The target was a STAS domain-containing protein from Flavobacterium, possibly a single domain of it: MALLITNNAGIFEINGSLNSQNATSLKNYFEALINESSFIVISLHHIIDLDKTGFQVIIALYKKALSKNKAFYIVGYQNQKVVELFKNEKLRFLLNNNAA

The starting binder was a nanobody (VHH): EVQLVESGGGVVQPGRSLRLSCAASGFTLRFHLMHWVRQAPGKGLEWIGNIILPTMIDYNPSLKSLVTISRDDSTNTLYLQMNSLRAEDTAIYYCARSHGYYVDESDQRGNIAYWGKGTLVTVSS

Predicted starting complex, target first:
């Protein structure tokens, strides 16, 4: 499944399956974007599948932004798979319930 | 609404350089995969290149020595610098935006969704 990033009103929607086959490509793009931005919002609402490798990349991006004193917000509260994954990893607090 | 307005076209002598501009409105240009495409009279579309980030620019191999794509995020403007222009570079030049960015694909040309009106460049003696 191809991994597509779209942007609506400043929110980067990640569409498709994020896994070991594409995680590096996504990481490279967002790391470069973090360097060019002070504020990033990503949405996991439309992710079909998110495996452990993909999850680890999302967390690495969050940590990278934090280390550069930049805001990196993750929304995904409408995607139960995402919510459960973040809960199981004890990182639910990273999911914003309100993107506003 | 998404709008792309090209400018900077005109008549130019062979061997000269020309910079085209594309003013974007209705969206933040730097968050999207942007392309330059041209169409010579009576010919099909020829993809020139694209940009997603200043460090991530891809060019048509046949044109890469002649063109440079850049952007100015503060003015939401995309640029195409063309050098050593030839008669065969006569074309309508279009600024375009993809629907999205396929991070695991090397060829993004098939996903263009928004087009400008174009600006005519005529290279003539």
């Amino acid at each position: 499944m191809a991994l597509l990033i779209t942007n609506n009103a400043g929110i980067f929607e990640i569409n498709g399956s994020l896994n070991s086959q594409n995680a590096t490509s996504l990481k490279n793009y967002f790391e470069a974007l973090i360097n060019e931005s002070s504020f990033i919002v990503i949405s996991l609402h439309h992710i079909i599948d998110l495996d452990k490798t993909g999850f680890q990349v999302i967390i690495a991006l969050y940590k990278k932004a934090l280390s550069k004193n930049k805001a990196f917000y993750i929304v995904g509260y409408q995607n139960q798979k995402v919510v459960e994954l973040f809960k199981n990893e004890k990182l639910r607090f990273l999911l914003n319930n309100n993107a506003a | 609404e998404v709008q792309l307005v090209e400018s900077g076209g005109g008549v130019v002598q062979p061997g000269r350089s020309l910079r085209l501009s594309c003013a974007a409105s209705g969206f933040t240009l730097r968050f999207h995969l942007m392309h330059w495409v041209r169409q010579a009279p009576g010919k099909g579309l020829e993809w020139i290149g694209n940009i997603i980030l200043p460090t991530m620019i891809d060019y048509n191999p046949s044109l890469k020595s002649l063109v440079t794509i850049s952007r100015d995020d503060s003015t939401n403007t995309l640029y195409l610098q063309m050098n050593s222009l030839r008669a065969e570079d006569t074309a309508i030049y279009y600024c375009a935006r993809s629907h999205g960015y396929y991070v695991d694909e090397s060829d993004q040309r098939g996903n263009i969704a928004y087009w400008g009106k174009g600006t005519l460049v005529t290279v003539s003696s």

The site spanned the target's N-terminal strands and a neighbouring helix. The binder's CDR3 paired backbone to backbone with target strand residues L3 and I5, CDR1 lay over target N7, G10 and F12, and CDR2 rested on Y29, A32 and L33 of the target helix. Numbering is sequential along each chain and follows no antibody scheme. All structures and binding effects were model predictions, and experiments might show otherwise.

## Step 1: Y102→F

With the starting design as the baseline, Y102→F removed the hydroxyl from a CDR3 ring lying against target A2 and L4. Predicted affinity fell sharply, and the binder could no longer be placed with confidence. The contacts did not explain this, as no hydrogen bond to the target had been seen for the hydroxyl.

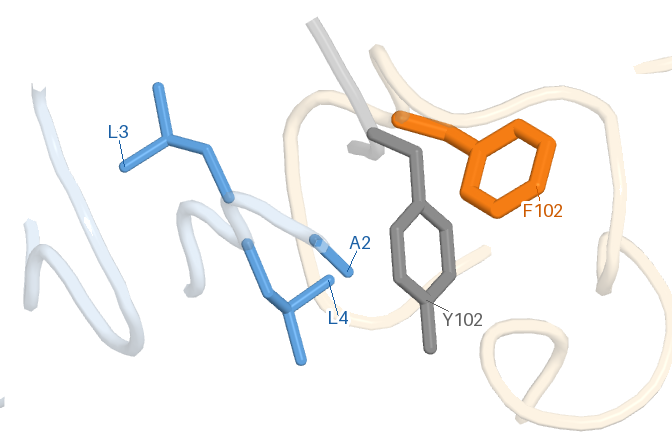
Y102→F beside target A2, L3 and L4, with the old side chain gray, the new one orange and target residues blue. Each close-up shows one of several predicted models, with close polar atoms joined by dashes; a bond that most other predictions lack is treated as absent in the text.

## Step 2: I52→L

In CDR2, I52→L replaced a residue that touched target Y29. The variant was less likely to bind, by the model. Leucine still reached Y29, but binder L53 lost that contact and binder D104 lost target N22. The different branching may have nudged the neighbouring residues.

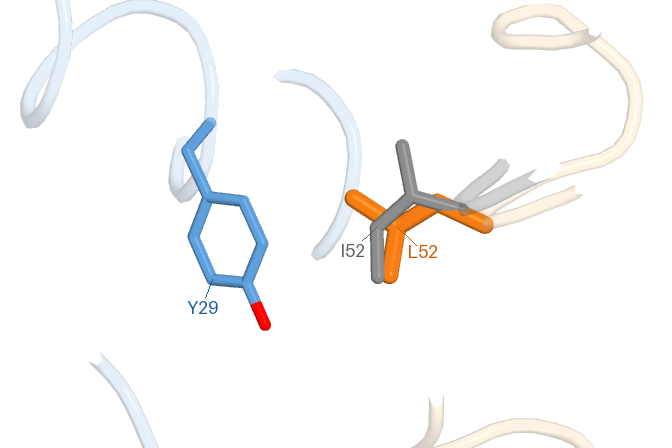
I52→L next to target Y29.

## Step 3: T55→D

T55→D put a negative charge at a CDR2 position that only grazed target A32. This was expected to reduce affinity greatly. The aspartate found no lasting partner, and CDR1 lost contacts with target S37, G10 and N7. Repulsion from target E36, a helical turn beyond A32, was one possible cause.

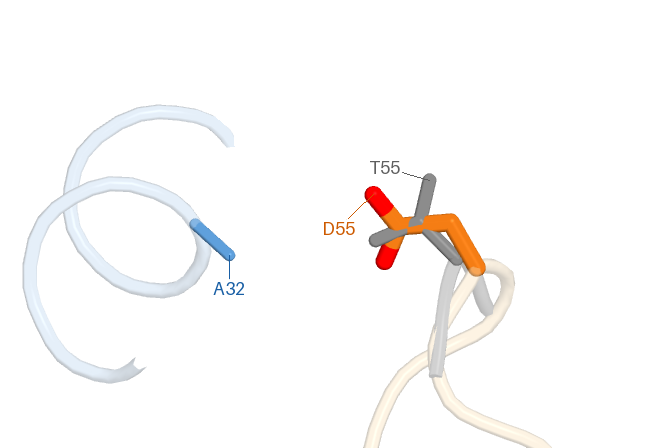
T55→D near target A32.

## Step 4: R30→S, H32→Y, I52→V, D58→S

These changes spanned CDR1 and CDR2. Binder R30 had hydrogen-bonded to target S37, H32 had touched target N7 and I52 target Y29, while D58 had no stable contact. Predicted affinity dropped steeply. No reliable pose emerged, and the loss could not be assigned to any one change.

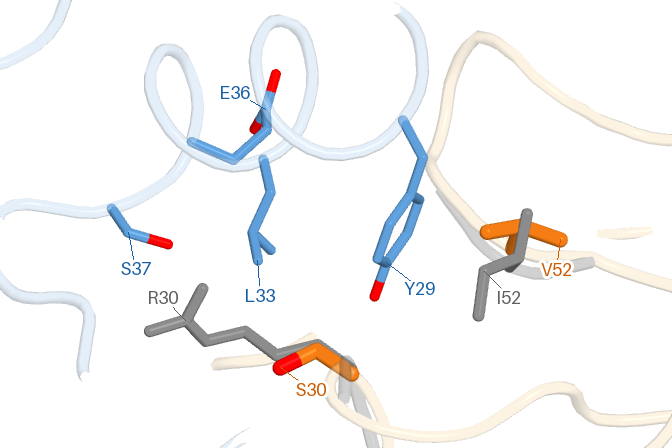
I52→V and R30→S laid onto the baseline pose, with target Y29, L33, E36 and S37.

## Step 5: L53→Y

L53→Y enlarged the CDR2 side chain nestled among target Y29, A32 and L33. By the model, binding became far less likely. The tyrosine kept L33 but lay further along the helix, hydrogen-bonding to S37 and the backbone of E36. Binder R30 lost its own bond to S37, and contacts with target G10 and N22 disappeared. The ring was probably too large for the leucine's niche, a cost the new bonds did not offset.

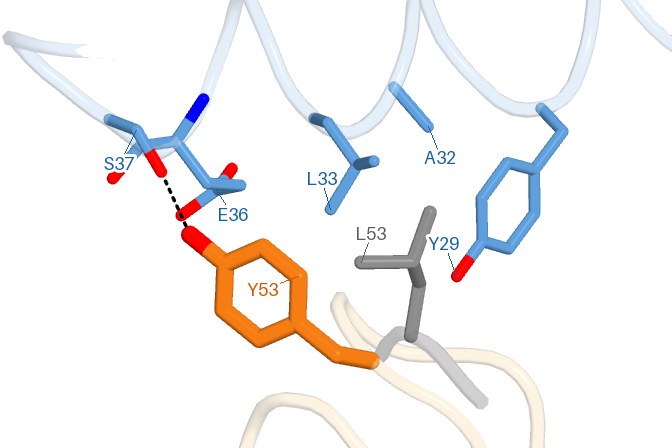
L53→Y along target Y29, A32, L33, E36 and S37.

## Step 6: Y102→G

Y102→G removed the whole CDR3 side chain that covered target A2 and L4. Predicted affinity fell a long way, and the pose became uncertain. Glycine offers no packing surface and loosens a backbone, but since phenylalanine had also fared badly, the position seemed to need something particular to tyrosine.

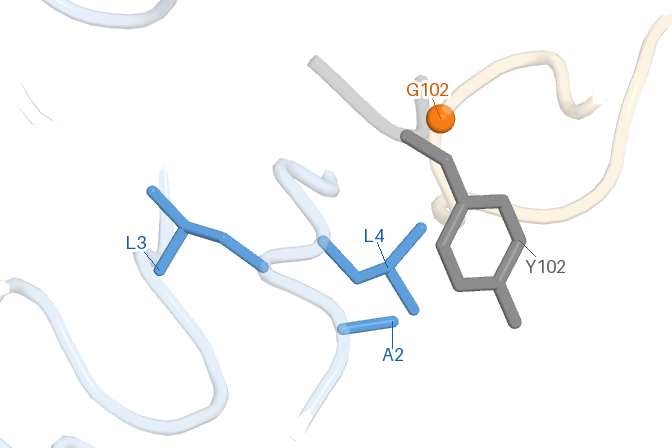
Y102→G laid onto the baseline pose, with target A2, L3 and L4.

## Step 7: I52→P, E105→P, S106→P, Q108→N

One change lay in CDR2, where I52 touched target Y29, and the rest in CDR3, where E105 brushed target A2 and neither S106 nor Q108 held a contact. Predicted affinity rose, and this variant became the baseline.

P105 settled against A2, while P52, P106 and N108 had no steady partner. On the target helix, binder F31 gained L33, P54 gained E36 and M56 gained A32. F31 left target N7 and G10, and R30 lost its bond to target S37. Prolines restrict the backbone and may have held the loops in a suitable shape, though this step alone could not apportion credit.

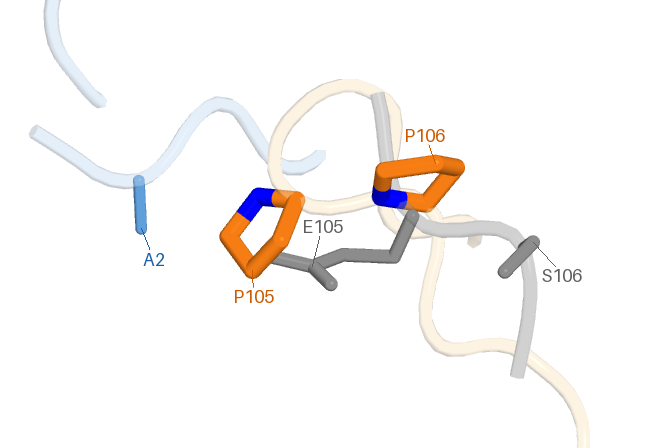
E105→P and S106→P near target A2.

## Step 8: Y101→V

Y101→V shrank a CDR3 residue that bonded to the backbone of target I5 and leaned on both I5 and Y29. The change was expected to reduce affinity. Valine kept the backbone bond and the Y29 contact but no longer packed against I5. Elsewhere, contacts were gained around the strands and lost with helix residues S25, A32 and L33. The larger ring probably bridged strand and helix better.

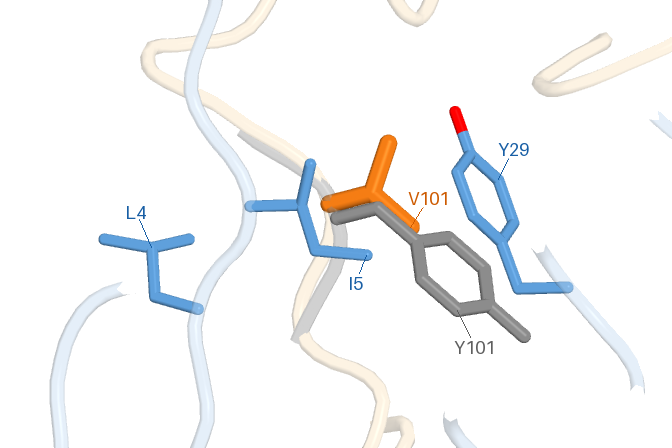
Y101→V with target L4, I5 and Y29.

## Step 9: R30→K

R30→K kept the positive charge of a CDR1 residue that by now hydrogen-bonded to the backbone of target E36. The variant was more likely to bind, by the model, and was carried forward as the baseline. Lysine made no lasting contact itself, but binder F31 moved from target L33 back to N7 and G10. The benefit may have come from letting that ring reseat.

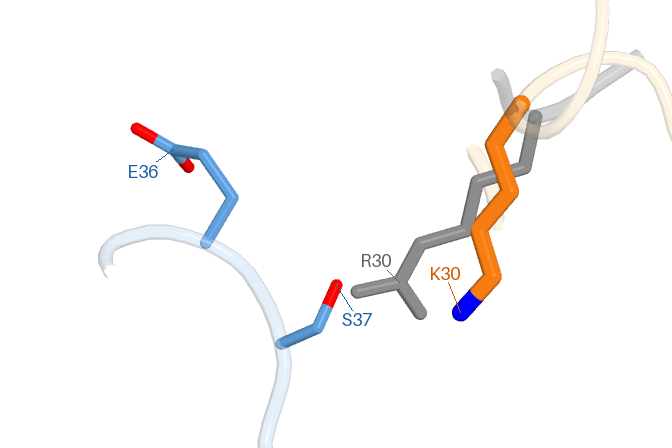
R30→K near target E36 and S37.

## Step 10: V103→R

V103→R altered a CDR3 residue that paired with the backbone of target L3 and tucked its side chain among L3, I5, S25 and L26. Predicted affinity plunged, and no trustworthy pose remained. This mostly nonpolar hollow between strand and helix was presumably unable to house a long, charged side chain.

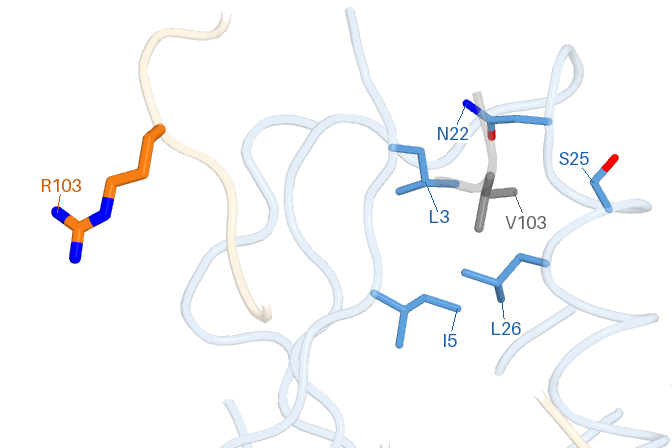
V103→R laid onto the baseline pose, with target L3, I5, N22, S25 and L26.

## Step 11: P54→K

P54→K replaced a CDR2 proline resting against target E36. The change was expected to enhance affinity and joined the baseline. K54 hydrogen-bonded to E36 through its backbone, and binder L53 now reached E36 too, although P105 lost target A2. Proline has no backbone NH, so supplying one may have mattered as much as adding a positive charge near the glutamate.

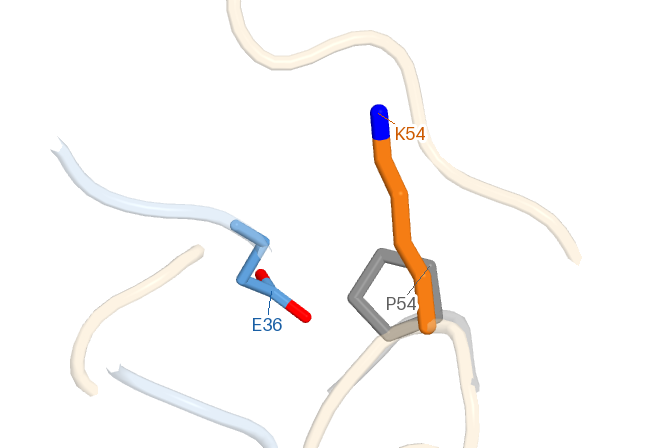
P54→K beside target E36.

## Step 12: I112→Y

I112→Y introduced a ring at a CDR3 position with no regular target contact. Predicted affinity stayed about level, and the baseline was kept. The tyrosine did not engage the target either, which probably explained the indifference.

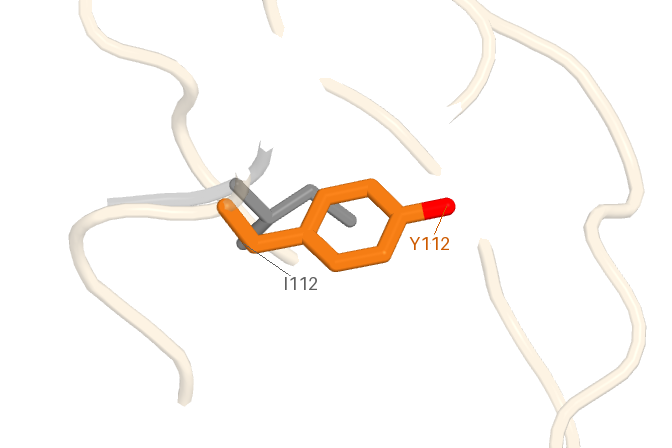
I112→Y, with no target residue close enough to draw.

## Step 13: T28→I, F31→L, H99→K, N108→Q

In CDR1, F31 had covered target N7, G10 and F12, and in CDR3, H99 had touched target T6. Neither T28 nor N108 had a steady partner. The model rated the variant much less likely to bind. L31 kept N7 and F12 but missed G10, and K99 moved from T6 to L4. Losing either flat ring could have loosened the fit, but the effects could not be separated.

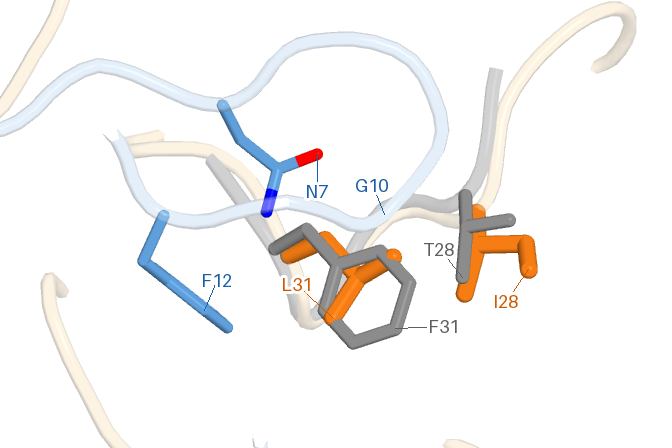
F31→L and T28→I with target N7, G10 and F12.

## Step 14: P52→I

P52→I restored the original CDR2 residue where proline only skimmed target Y29. Predicted affinity fell, even though isoleucine regained fuller contact with Y29. This isolated one change from step 7 and suggested that proline helped through loop shape, which outweighed direct packing here.

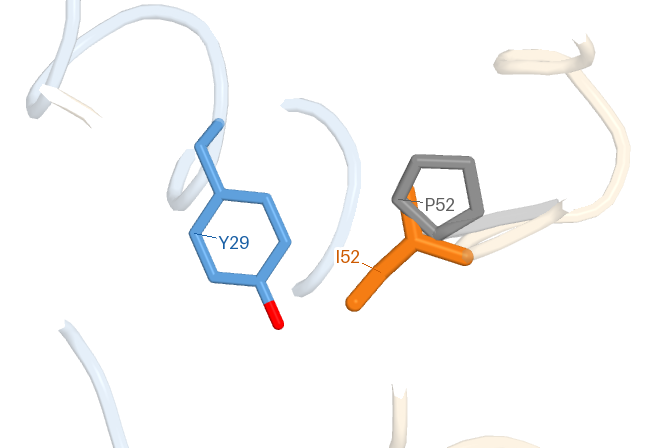
P52→I next to target Y29.

## Step 15: D104→V

D104→V changed a CDR3 residue that by now paired with the backbone of target A2 and L3, touched A2 and N22, and hydrogen-bonded to N22. A large fall in predicted affinity followed. Valine still touched N22, but all those hydrogen bonds were gone. The aspartate's polar grip on N22 may have held this end of the strand pairing in place.

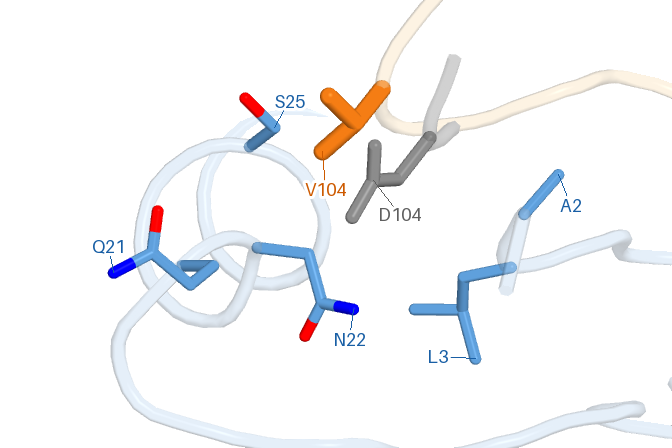
D104→V with target A2, L3, Q21, N22 and S25.

## Step 16: G100→Q

G100→Q added a side chain where CDR3 passed lightly over target L4, I5 and T6. It was expected to reduce affinity severely. Glutamine lay against T6, but binder H99 lost T6 and binder H32 lost target N7. Glycine probably left the room, or allowed the backbone shape, that these neighbours needed.

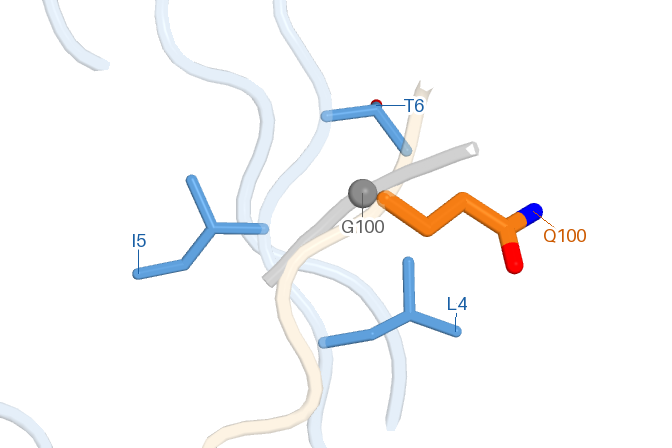
G100→Q beside target L4, I5 and T6.

## Step 17: F31→S, Y101→I, Y102→T, D104→Y

All the replaced residues lay at the interface. F31 had touched target N7, G10 and F12, Y101 target I5 and Y29, and Y102 target M1 and L4, while D104 had bonded to target A2, L3 and N22. Binding was far less likely, by the model, which found no dependable pose. Stripping aromatic packing and a polar anchor together was plausibly too much, though the share of each was unknown.

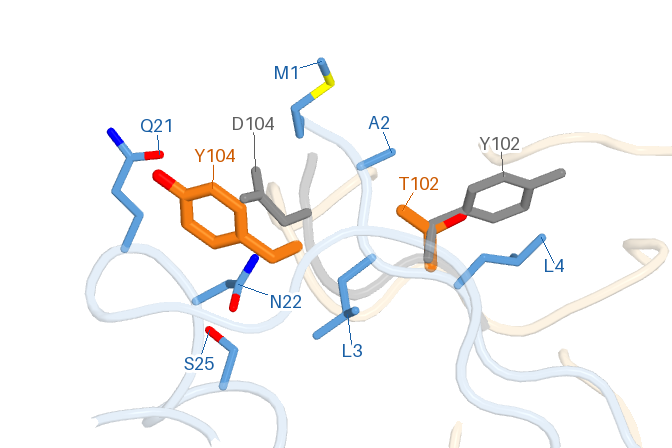
D104→Y and Y102→T with target M1, A2, L3, L4 and N22.

## Step 18: F31→E

F31→E put an acid in place of the CDR1 ring over target N7, G10 and F12. Predicted affinity fell heavily. Glutamate held no contact and the binder shifted, separating H32 from target N7 and L53 from target E36. A salt bridge between framework R71 and target E36 also broke. The uncharged patch probably could not compensate a carboxylate for leaving water.

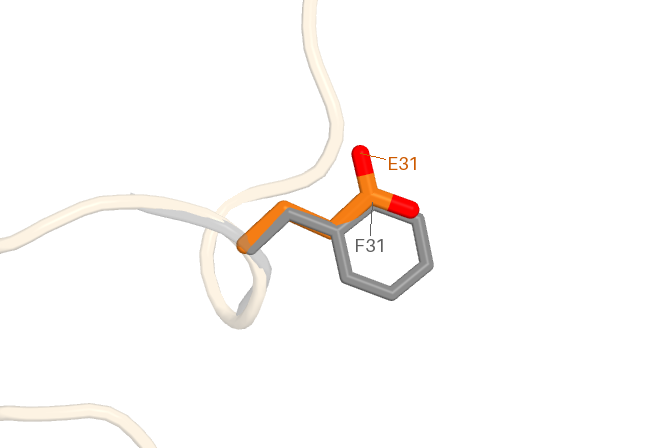
F31→E with the old binder laid onto the new pose and no target residue close enough to draw.

## The resulting design

The best design, reached in step 11, carried R30→K, I52→P, P54→K, E105→P, S106→P and Q108→N. By the model it was far more likely to bind than the starting nanobody, and its interface was predicted with confidence.

Its sequence was: EVQLVESGGGVVQPGRSLRLSCAASGFTLKFHLMHWVRQAPGKGLEWIGNIPLKTMIDYNPSLKSLVTISRDDSTNTLYLQMNSLRAEDTAIYYCARSHGYYVDPPDNRGNIAYWGKGTLVTVSS

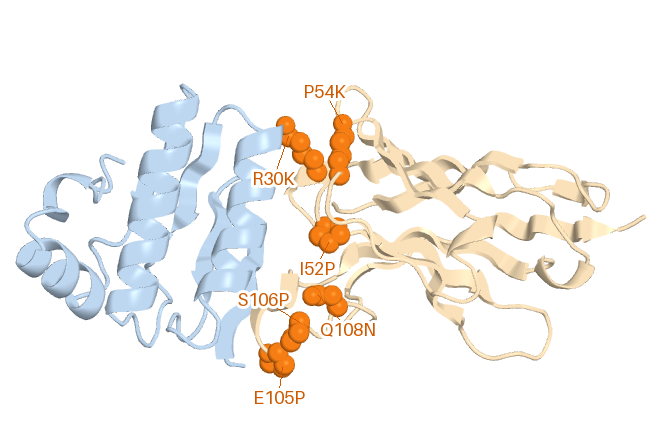
The whole final complex, with the target pale blue, the binder pale orange and side chains that differ from the start as orange spheres.

## What the target wanted

The predictions favored a CDR3 that paired with the target's first strand through the backbones of Y101, V103 and D104. Along this stretch they preferred glycine at 100, a large ring at 101 spanning target I5 and Y29, and tyrosine at 102, where even phenylalanine fell far short. Position 103 suited a compact nonpolar side chain, and 104 an aspartate able to bond to target N22.

In the other loops, they favored phenylalanine at 31 over target N7, G10 and F12, leucine at 53 on the helix, and a residue at 54 whose backbone could bond to target E36, which framework R71 also engaged. Proline at 52 and lysine at 30 raised predicted affinity with little direct contact, probably by shaping their loops.

The predictions argued against acids at binder positions 31 and 55, extra bulk at 53 and 100, a long charged side chain at 103, smaller residues at 101 and 102, and a nonpolar replacement at 104.